# Reshaping a Minibinder Against a Rhodococcus RES Domain Protein

The surface covered by the binder combined a short helical stretch, several strands and the loops between them, mixing hydrophobic side chains with charged ones and accessible backbone. It belonged to a RES domain-containing protein from Rhodococcus.

Target sequence: MLPHPPAVDGLSHHGIRDNEYAIVPTTDILWRVHRTTSSHALAWNELRTYGPLLRFDPHPLPRGDHPGHGVWCGATDVHGALAEAFQATRTIDRVQEAPYLTGLHPARELRLLDVGGFGAGRWPTRVGGTFALDSAAHGITRRWARTIAAAHPGLDGLLYRGRFSGGPCAALFPRRPTPSPCGRPRRTRSRIPACNAVSPRPRRRSATPSPEVRRG

Starting binder, 69 residues: GLDEFLERLKSMSPEERNKEFDKRQRKAKTLSEWPEIISRFVREAADPNEPFLLNLRDPEGPDKIKLDQ

The predicted pose of the binder on its target:
């Protein structure tokens, strides 16, 4: 049985130890099935700000659009992505909603909190949870996701066990600005929230550019 | 071998690659062969600064494949 999370301040004091992170280097690939023809389709790199819908969605209640609380979800291998996308029918539907298999290198090294027991760290048990975090009811797992995101605003996301694959899946959070040292709140307005962790970086200009060189 | 196939994929357009991946999917004994080939292509041959996007539709194959993993 997974208990409720501790308060944000308590969780912050527990911190995250080095062996409790999973590091995703830029040479790794995150995979997802990207559906392109639903009426609410997102671009392959856009955060989903409508929620909570999924197990580790960090969106506040009530369900609805929550700018600044988006999520990008994927798996660390192709089998995992296919399993998580098509588990309801145990059938890969290659037609409905025009699905693409999408693979993305992280734009930078990602530091994910391992809540699936893949590494040596035991964060869930250390902070008053359990490893049932990856199988518990969605109401409780979403409370944990919200509390983690609030307690660790610099965290890139979670690594957890896929419900159907049993393999590593990632829920990427947008980095949230920390309060400034002078205590003034940051005011950021984004009209189109992309997941920077998986968005391509602008190319560097060469010493001998062509007239049509891309602008970043 | 697989290395030779990966070199051929580098010279193909995205549309040609989709057709080659579709041919491999049709011949695969298990789902695991197909994903491993794609994973190797993206890791070893594709441009890491571009998203890899493979249309799952194959008009010459079945609309649905069993997920037996």
């Amino acid at each position: 049985m997974l208990p409720h999370p501790p308060a944000v301040d308590g969780l912050s004091h527990h911190g995250i130890r080095d062996n409790e992170y999973a590091i995703v280097p830029t040479t790794d690939i995150l995979w997802r099935v990207h559906r392109t023809t639903s009426s609410h389709a997102l671009a392959w790199n856009e955060l989903r700000t409508y929620g909570p819908l999924l197990r580790f969605d960090p969106h506040p209640l009530p369900r609805g659009d929550h700018p600044g609380h988006g999520v990008w979800c994927g798996a660390t291998d192709v089998h995992g992505a296919l399993a998580e996308a098509f588990q309801a029918t145990r059938t890969i539907d290659r037609v409905q909603e025009a699905p693409y298999l999408t693979g993305l290198h992280p734009a930078r090294e990602l530091r994910l909190l391992d809540v699936g027991g893949f590494g040596a760290g035991r964060w869930p048990t250390r902070v008053g949870g359990t490893f049932a975090l990856d199988s518990a009811a969605h109401g409780i797992t979403r409370r944990w996701a919200r509390t983690i995101a609030a307690a660790h605003p610099g965290l890139d996301g979670l690594l957890y066990r896929g419900r159907f694959s049993g393999g590593p899946c990632a829920a990427l959070f947008p980095r949230r600005p920390t309060p400034s040292p002078c205590g003034r709140p940051r005011r950021t307005r984004s009209r189109i929230p992309a997941c920077n962790a998986v968005s391509p970086r602008p190319r560097r200009r060469s010493a001998t550019p062509s007239p049509e060189v891309r602008r970043g | 071998g697989l290395d030779e196939f990966l070199e051929r994929l580098k010279s193909m357009s995205p549309e040609e690659r989709n057709k080659e991946f579709d041919k491999r999917q049709r011949k695969a004994k298990t789902l695991s062969e197909w994903p491993e080939i794609i994973s190797r292509f993206v890791r070893e041959a594709a441009d890491p600064n571009e998203p890899f996007l493979l249309n799952l539709r194959d008009p010459e194959g079945p609309d649905k494949i069993k997920l037996d993993q």

Structures and binding effects alike were computed, by judging predicted interfaces rather than by measurement. Every swap was made in the binder, and each variant was built from and compared with the current lead, initially the starting design.

## 1. Position 57

In silico, swapping R to I at position 57 caused a large decline in affinity. This loop arginine had only grazed the target's R94, yet the variant could not be placed reliably on the target. So faint a contact did not explain the loss.

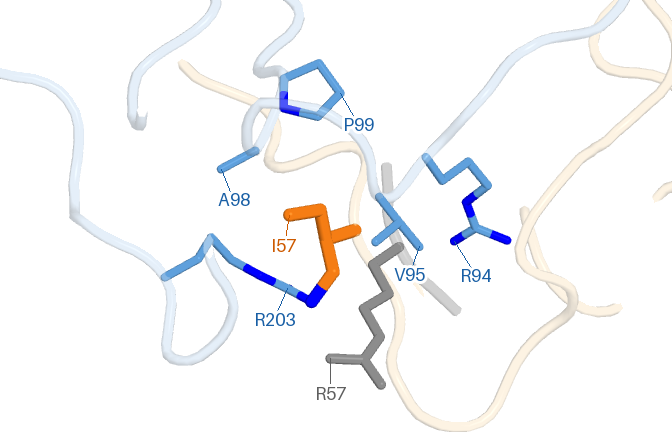
R to I at position 57 near target R94, V95 and A98, with the old side chain gray, the new one orange and target residues blue. Only one of the repeated predictions is pictured each time, with dashes for its possible hydrogen bonds; the text goes by what most predictions agree on, which may be fewer bonds.

## 2. Positions 66 and 67

K to Y at position 66 and L to V at position 67 were evaluated together, and the binding prediction was strongly unfavorable. Binder K66, in the second strand, had brushed the target's R90. Binder L67 had rested against target A83, R90 and I92, with a backbone hydrogen bond to R90. No dependable complex emerged. Valine's shorter reach may have contributed, but the tyrosine could also have been responsible.

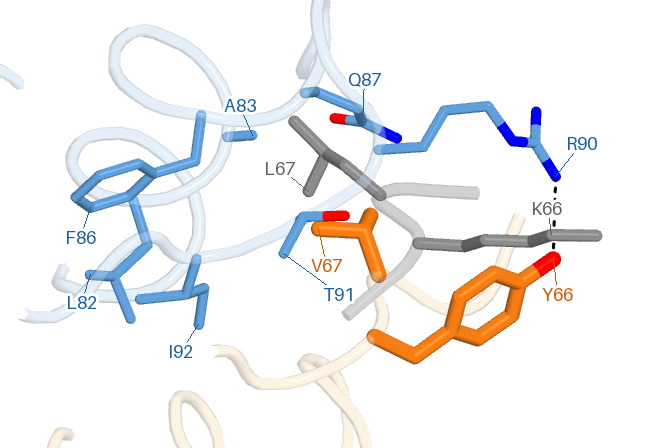
K to Y at position 66 and L to V at position 67 near target A83, R90 and I92.

## 3. Positions 47 and 53

With D to Q at position 47 and L to I at position 53, the variant was predicted to bind far less strongly. Binder D47 had no stable contact, whereas L53, in the first strand, lay against target W44 and T102. The variant's placement was uncertain. Isoleucine branches closer to the backbone than leucine and might have fitted poorly, although the loop swap could not be excluded as the cause.

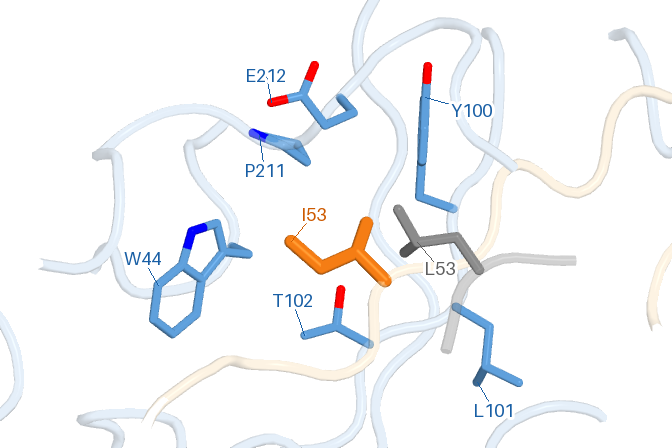
L to I at position 53 near target W44 and T102.

## 4. Positions 48 and 54

For P to I at position 48 with L to F at position 54, predicted binding was much lower. Binder P48 had touched the target's H105 from a loop, and L54 had formed a backbone hydrogen bond with target L101. No trustworthy arrangement was found. Losing proline's rigidity or crowding the paired strands with a ring were both plausible causes.

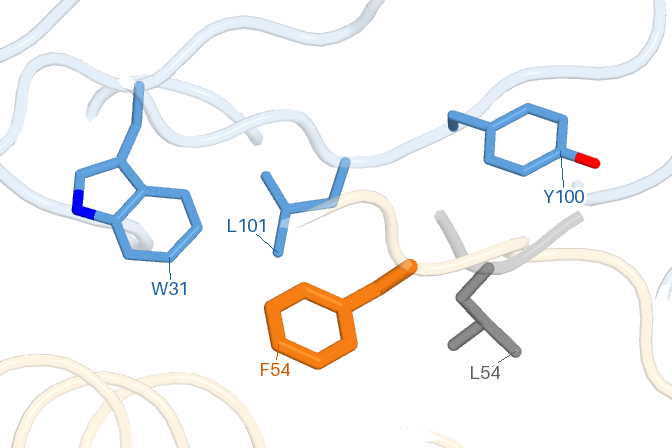
L to F at position 54 near target W31, Y100 and L101.

## 5. Position 52

Computed affinity fell sharply with F to Q at position 52. The phenylalanine, in the binder's first strand, had nestled against target W31 and G103 while its backbone bonded to G103. The variant had no reliable docking position. Glutamine offers the same backbone groups, so this single swap suggested that the large nonpolar ring mattered, plausibly by covering the tryptophan and the space beside the glycine.

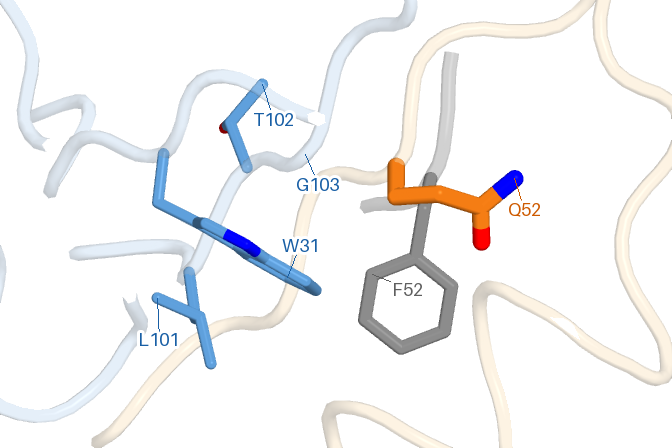
F to Q at position 52, overlaid on the earlier design's pose, near target W31 and G103.

## 6. Positions 22 and 57

D to L at position 22 and R to I at position 57 drew a favorable binding prediction. Binder D22, in the second helix, had formed a salt bridge with the target's R94, whereas leucine made no lasting contact. Where R57 had only skimmed R94, I57 formed a backbone hydrogen bond to it and leaned on target A98. Binder L56 lost contact with target L101.

The same isoleucine had fared badly alone in variant 1, so its effect depended on position 22. Perhaps removing the aspartate freed R94 to settle differently against the binder's loop, although the leucine was never tested alone. This variant became the current lead.

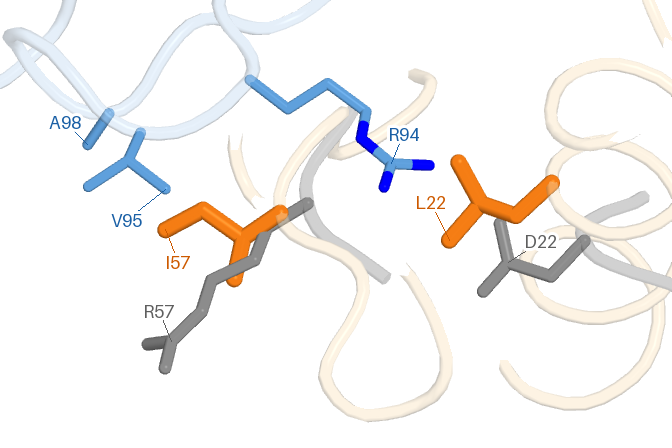
D to L at position 22 and R to I at position 57 near target R94, V95 and A98.

## 7. Positions 23 and 66

With K to E at position 23 and K to S at position 66, the variant was expected to bind more strongly. Neither residue at position 23, in the second helix, held a steady contact. Binder K66 had grazed target R90 and T91, and serine grazed only R90. These contacts did not account for the gain, though shedding positive charge may have suited a surface bearing arginines. Both swaps were carried into the current lead.

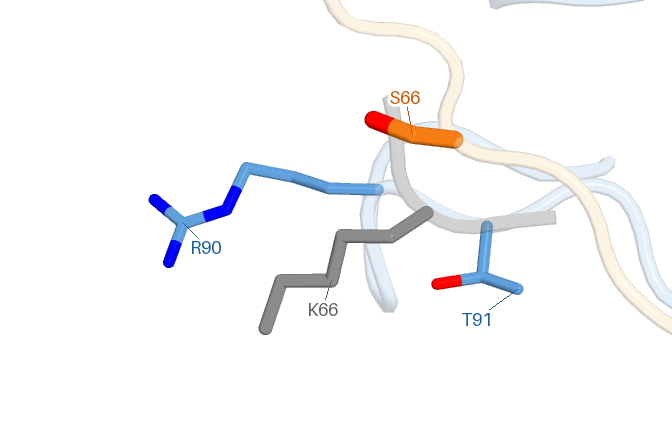
K to S at position 66 near target R90 and T91.

## 8. Positions 43 and 54

For R to I at position 43 with L to W at position 54, modelled binding dropped steeply. Binder R43, in the third helix, had been only marginally in touch with target I29. Binder L54 had met target L101 through both packing and a backbone hydrogen bond. The variant's position was unresolved. As in variant 4, an aromatic ring may have fitted less well than leucine, but a second swap again obscured the cause.

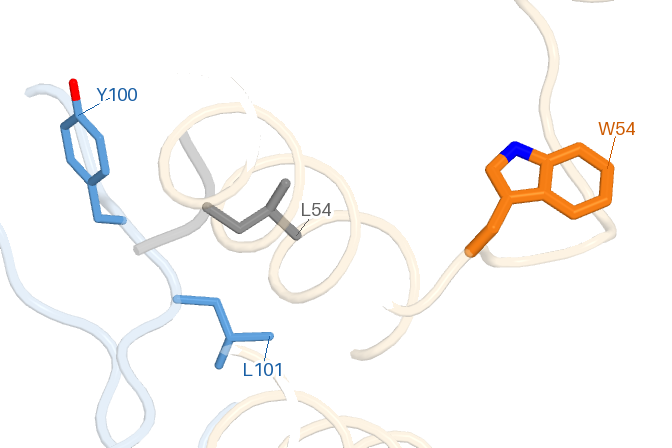
L to W at position 54, overlaid on the earlier design's pose, near target Y100 and L101.

## 9. Positions 35 and 56

In silico, P to N at position 35 with L to A at position 56 greatly reduced affinity. Binder P35, in the third helix, had touched target V78. The loop residue L56 had fitted among target R94, P99 and Y100, hydrogen bonding through its backbone to the first two. No credible complex was obtained. One swap put a polar group beside a valine and the other removed most of a well-surrounded side chain, so either could have cost hydrophobic contact.

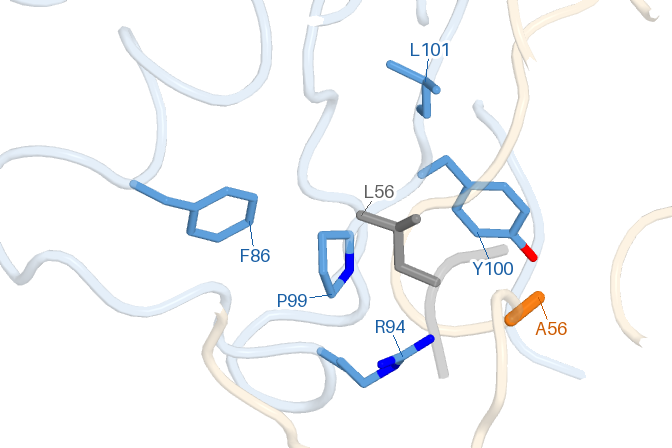
L to A at position 56, overlaid on the earlier design's pose, near target R94, P99 and Y100.

## 10. Positions 54 and 65

The computed verdict on binding for L to T at position 54 and I to M at position 65 was strongly unfavorable. Binder L54 and I65 had anchored the two strands to target L101 and I92 respectively, each through packing and a backbone hydrogen bond. The variant could not be positioned with confidence. Threonine is smaller and more polar than leucine, and methionine more flexible than isoleucine, so either strand might have been loosened.

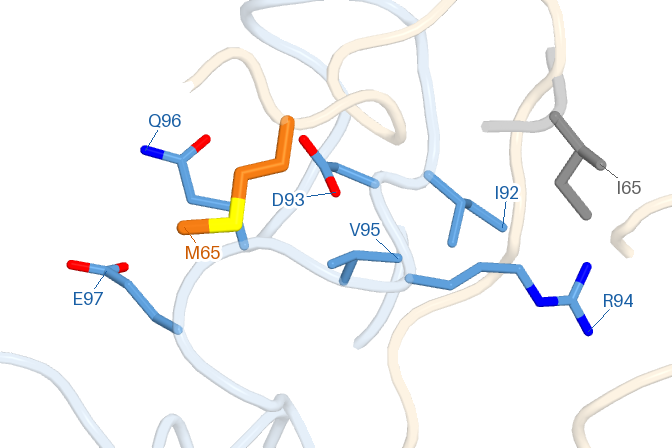
I to M at position 65, overlaid on the earlier design's pose, near target I92 and R94.

## 11. Positions 55 and 65

With N to L at position 55 and I to V at position 65, the variant was predicted to bind about as strongly as the current lead. Binder L55 kept the asparagine's contact with target Y100 and added A98. V65 retained the backbone bond to target I92 but lost the packing against it. Nearby, binder L53 traded target P211 for Y100, and binder L56 lost Y100. Gains and losses may have cancelled, and neither swap was kept.

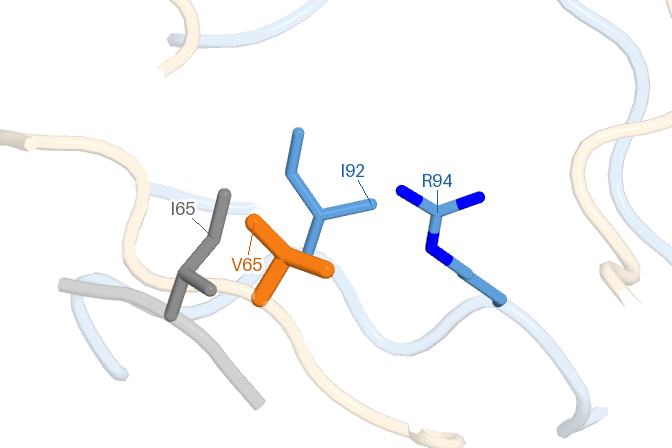
I to V at position 65 near target I92 and R94.

## 12. Positions 51 and 52

For P to F at position 51 with F to N at position 52, predicted binding was far lower. Binder P51 had lain against target W44, just ahead of F52's contacts with target W31 and G103. No reliable fit emerged. As in variant 5, a polar amide had replaced the ring at position 52, which might alone have sufficed for the loss.

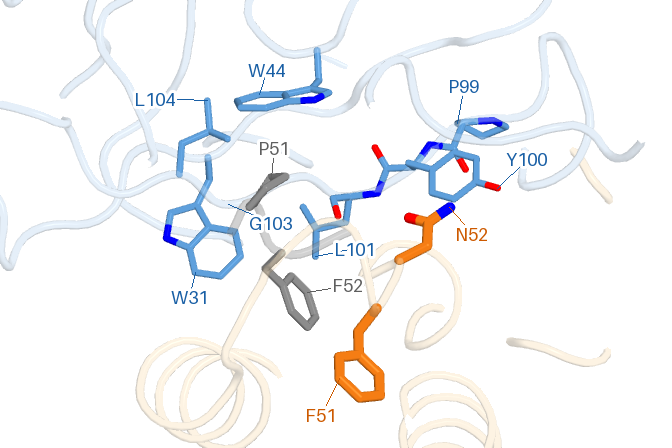
P to F at position 51 and F to N at position 52, overlaid on the earlier design's pose, near target W31, W44 and G103.

## 13. Positions 64 and 67

Modelled affinity declined with K to M at position 64 and L to V at position 67. Binder K64 had contacted target T91 and D93, while methionine reached only D93 and offered no positive charge to complement it. V67 kept leucine's contacts with target R90 and I92, including the backbone bond, but exchanged F86 for T91. Weaker charge pairing or a shorter reach toward the target's helix could have explained the decline.

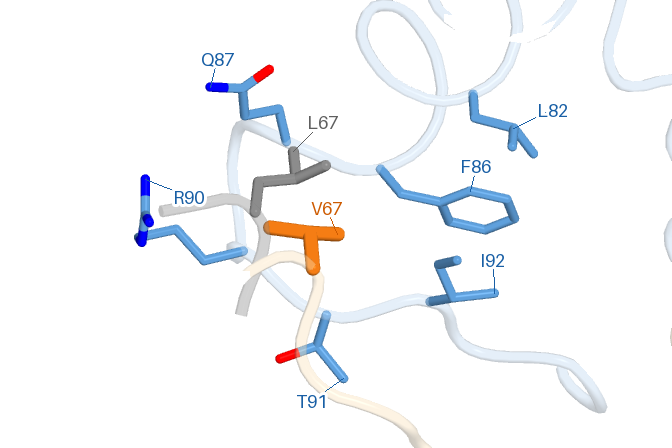
L to V at position 67 near target F86, R90, T91 and I92.

## 14. Position 35

P to I at position 35 was evaluated alone, and the binding prediction was favorable. Proline had reached only target V78, whereas isoleucine spanned V78, H79 and L82. Binder L53 also picked up contact with target W44. The larger hydrocarbon side chain plausibly covered this mostly nonpolar helical patch better, consistent with the poor showing of the asparagine-containing variant 9. The swap joined the current lead.

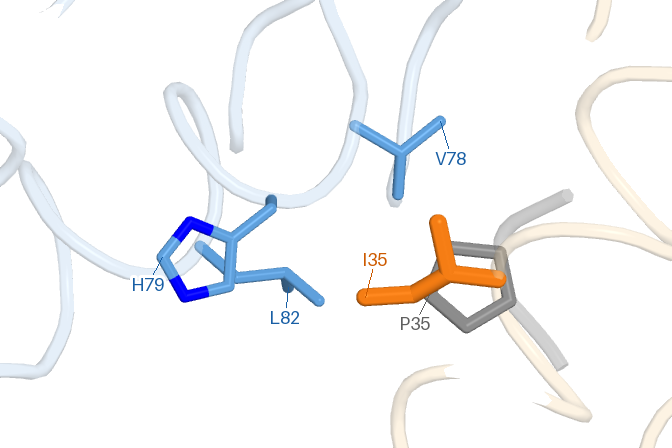
P to I at position 35 near target V78, H79 and L82.

## 15. Position 67

With L to F at position 67, the variant was expected to bind about equally well. Leucine had contacted target L82, F86, Q87, R90 and I92. Phenylalanine gave up F86, added A83 and T91, and preserved the backbone bond to R90. However, the binder shifted, and its D68 lost a salt bridge with target R90. The site appeared to accept a ring without rewarding it, and leucine was retained.

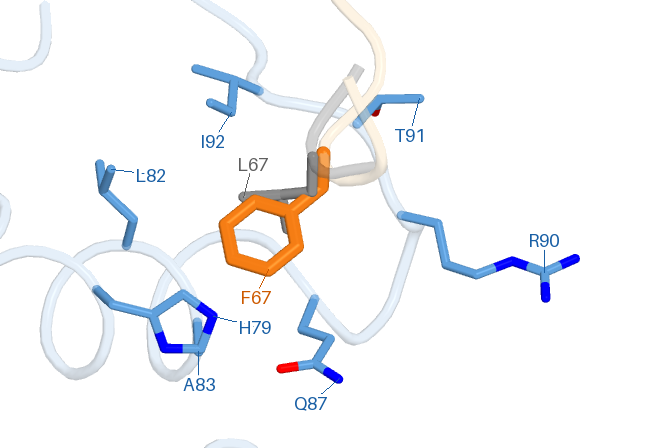
L to F at position 67 near target L82, A83, R90 and I92.

## 16. Positions 48 and 57

For P to L at position 48 with I to H at position 57, computed binding was much lower. Binder L48 lost the proline's contact with target H105. H57 touched target V95 but gave up isoleucine's backbone bond to R94 and contact with A98. The binder moved: its W34 gained target I92, but its I35 lost target L82 and its I38 lost target W31 and L101. Either loop swap may have unseated the third helix, and neither was kept.

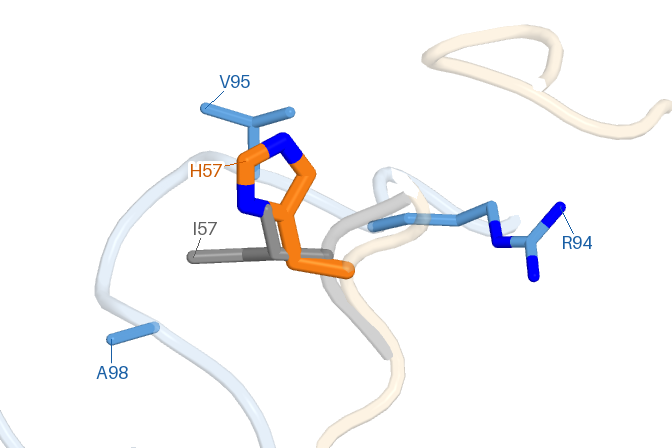
I to H at position 57 near target R94, V95 and A98.

## The final design and the target's preferences

The best design was variant 14, with a confidently modelled interface and predicted binding far stronger than the start's. It carried D to L at position 22, K to E at position 23, P to I at position 35, R to I at position 57 and K to S at position 66.

Final sequence: GLDEFLERLKSMSPEERNKEFLERQRKAKTLSEWIEIISRFVREAADPNEPFLLNLIDPEGPDKISLDQ

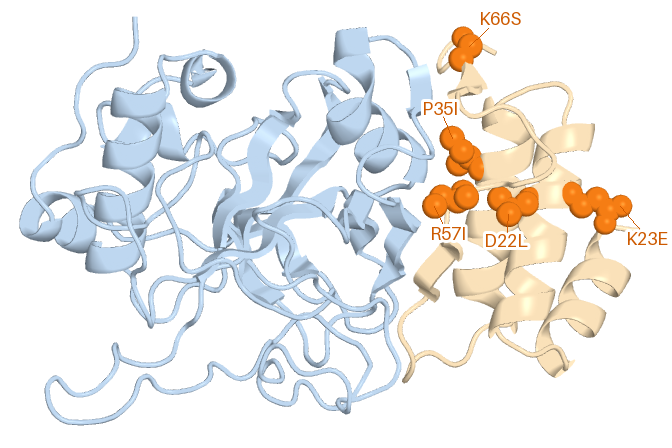
The final complex, with the target pale blue, the binder pale orange and side chains differing from the start as orange spheres.

The predictions favored a binder that paired its backbone with the target's, through binder positions 52 to 57 along target G103, L101, P99 and R94, and positions 63 to 67 along target R94, I92 and R90. The clearest side-chain preferences were phenylalanine at position 52, against target W31, and isoleucine at position 35, over target V78, H79 and L82. Position 67 accepted a large hydrophobe, leucine or phenylalanine. Isoleucine at position 57 was favored only alongside leucine at position 22, while binder D58 and D68 supplied salt bridges to target R94 and R90.

The predictions argued against polar amides at position 52. More tentatively, because the evidence came from paired swaps, they favored keeping the binder's leucines at positions 53, 54 and 56 and its proline at position 48, and avoiding valine at position 67.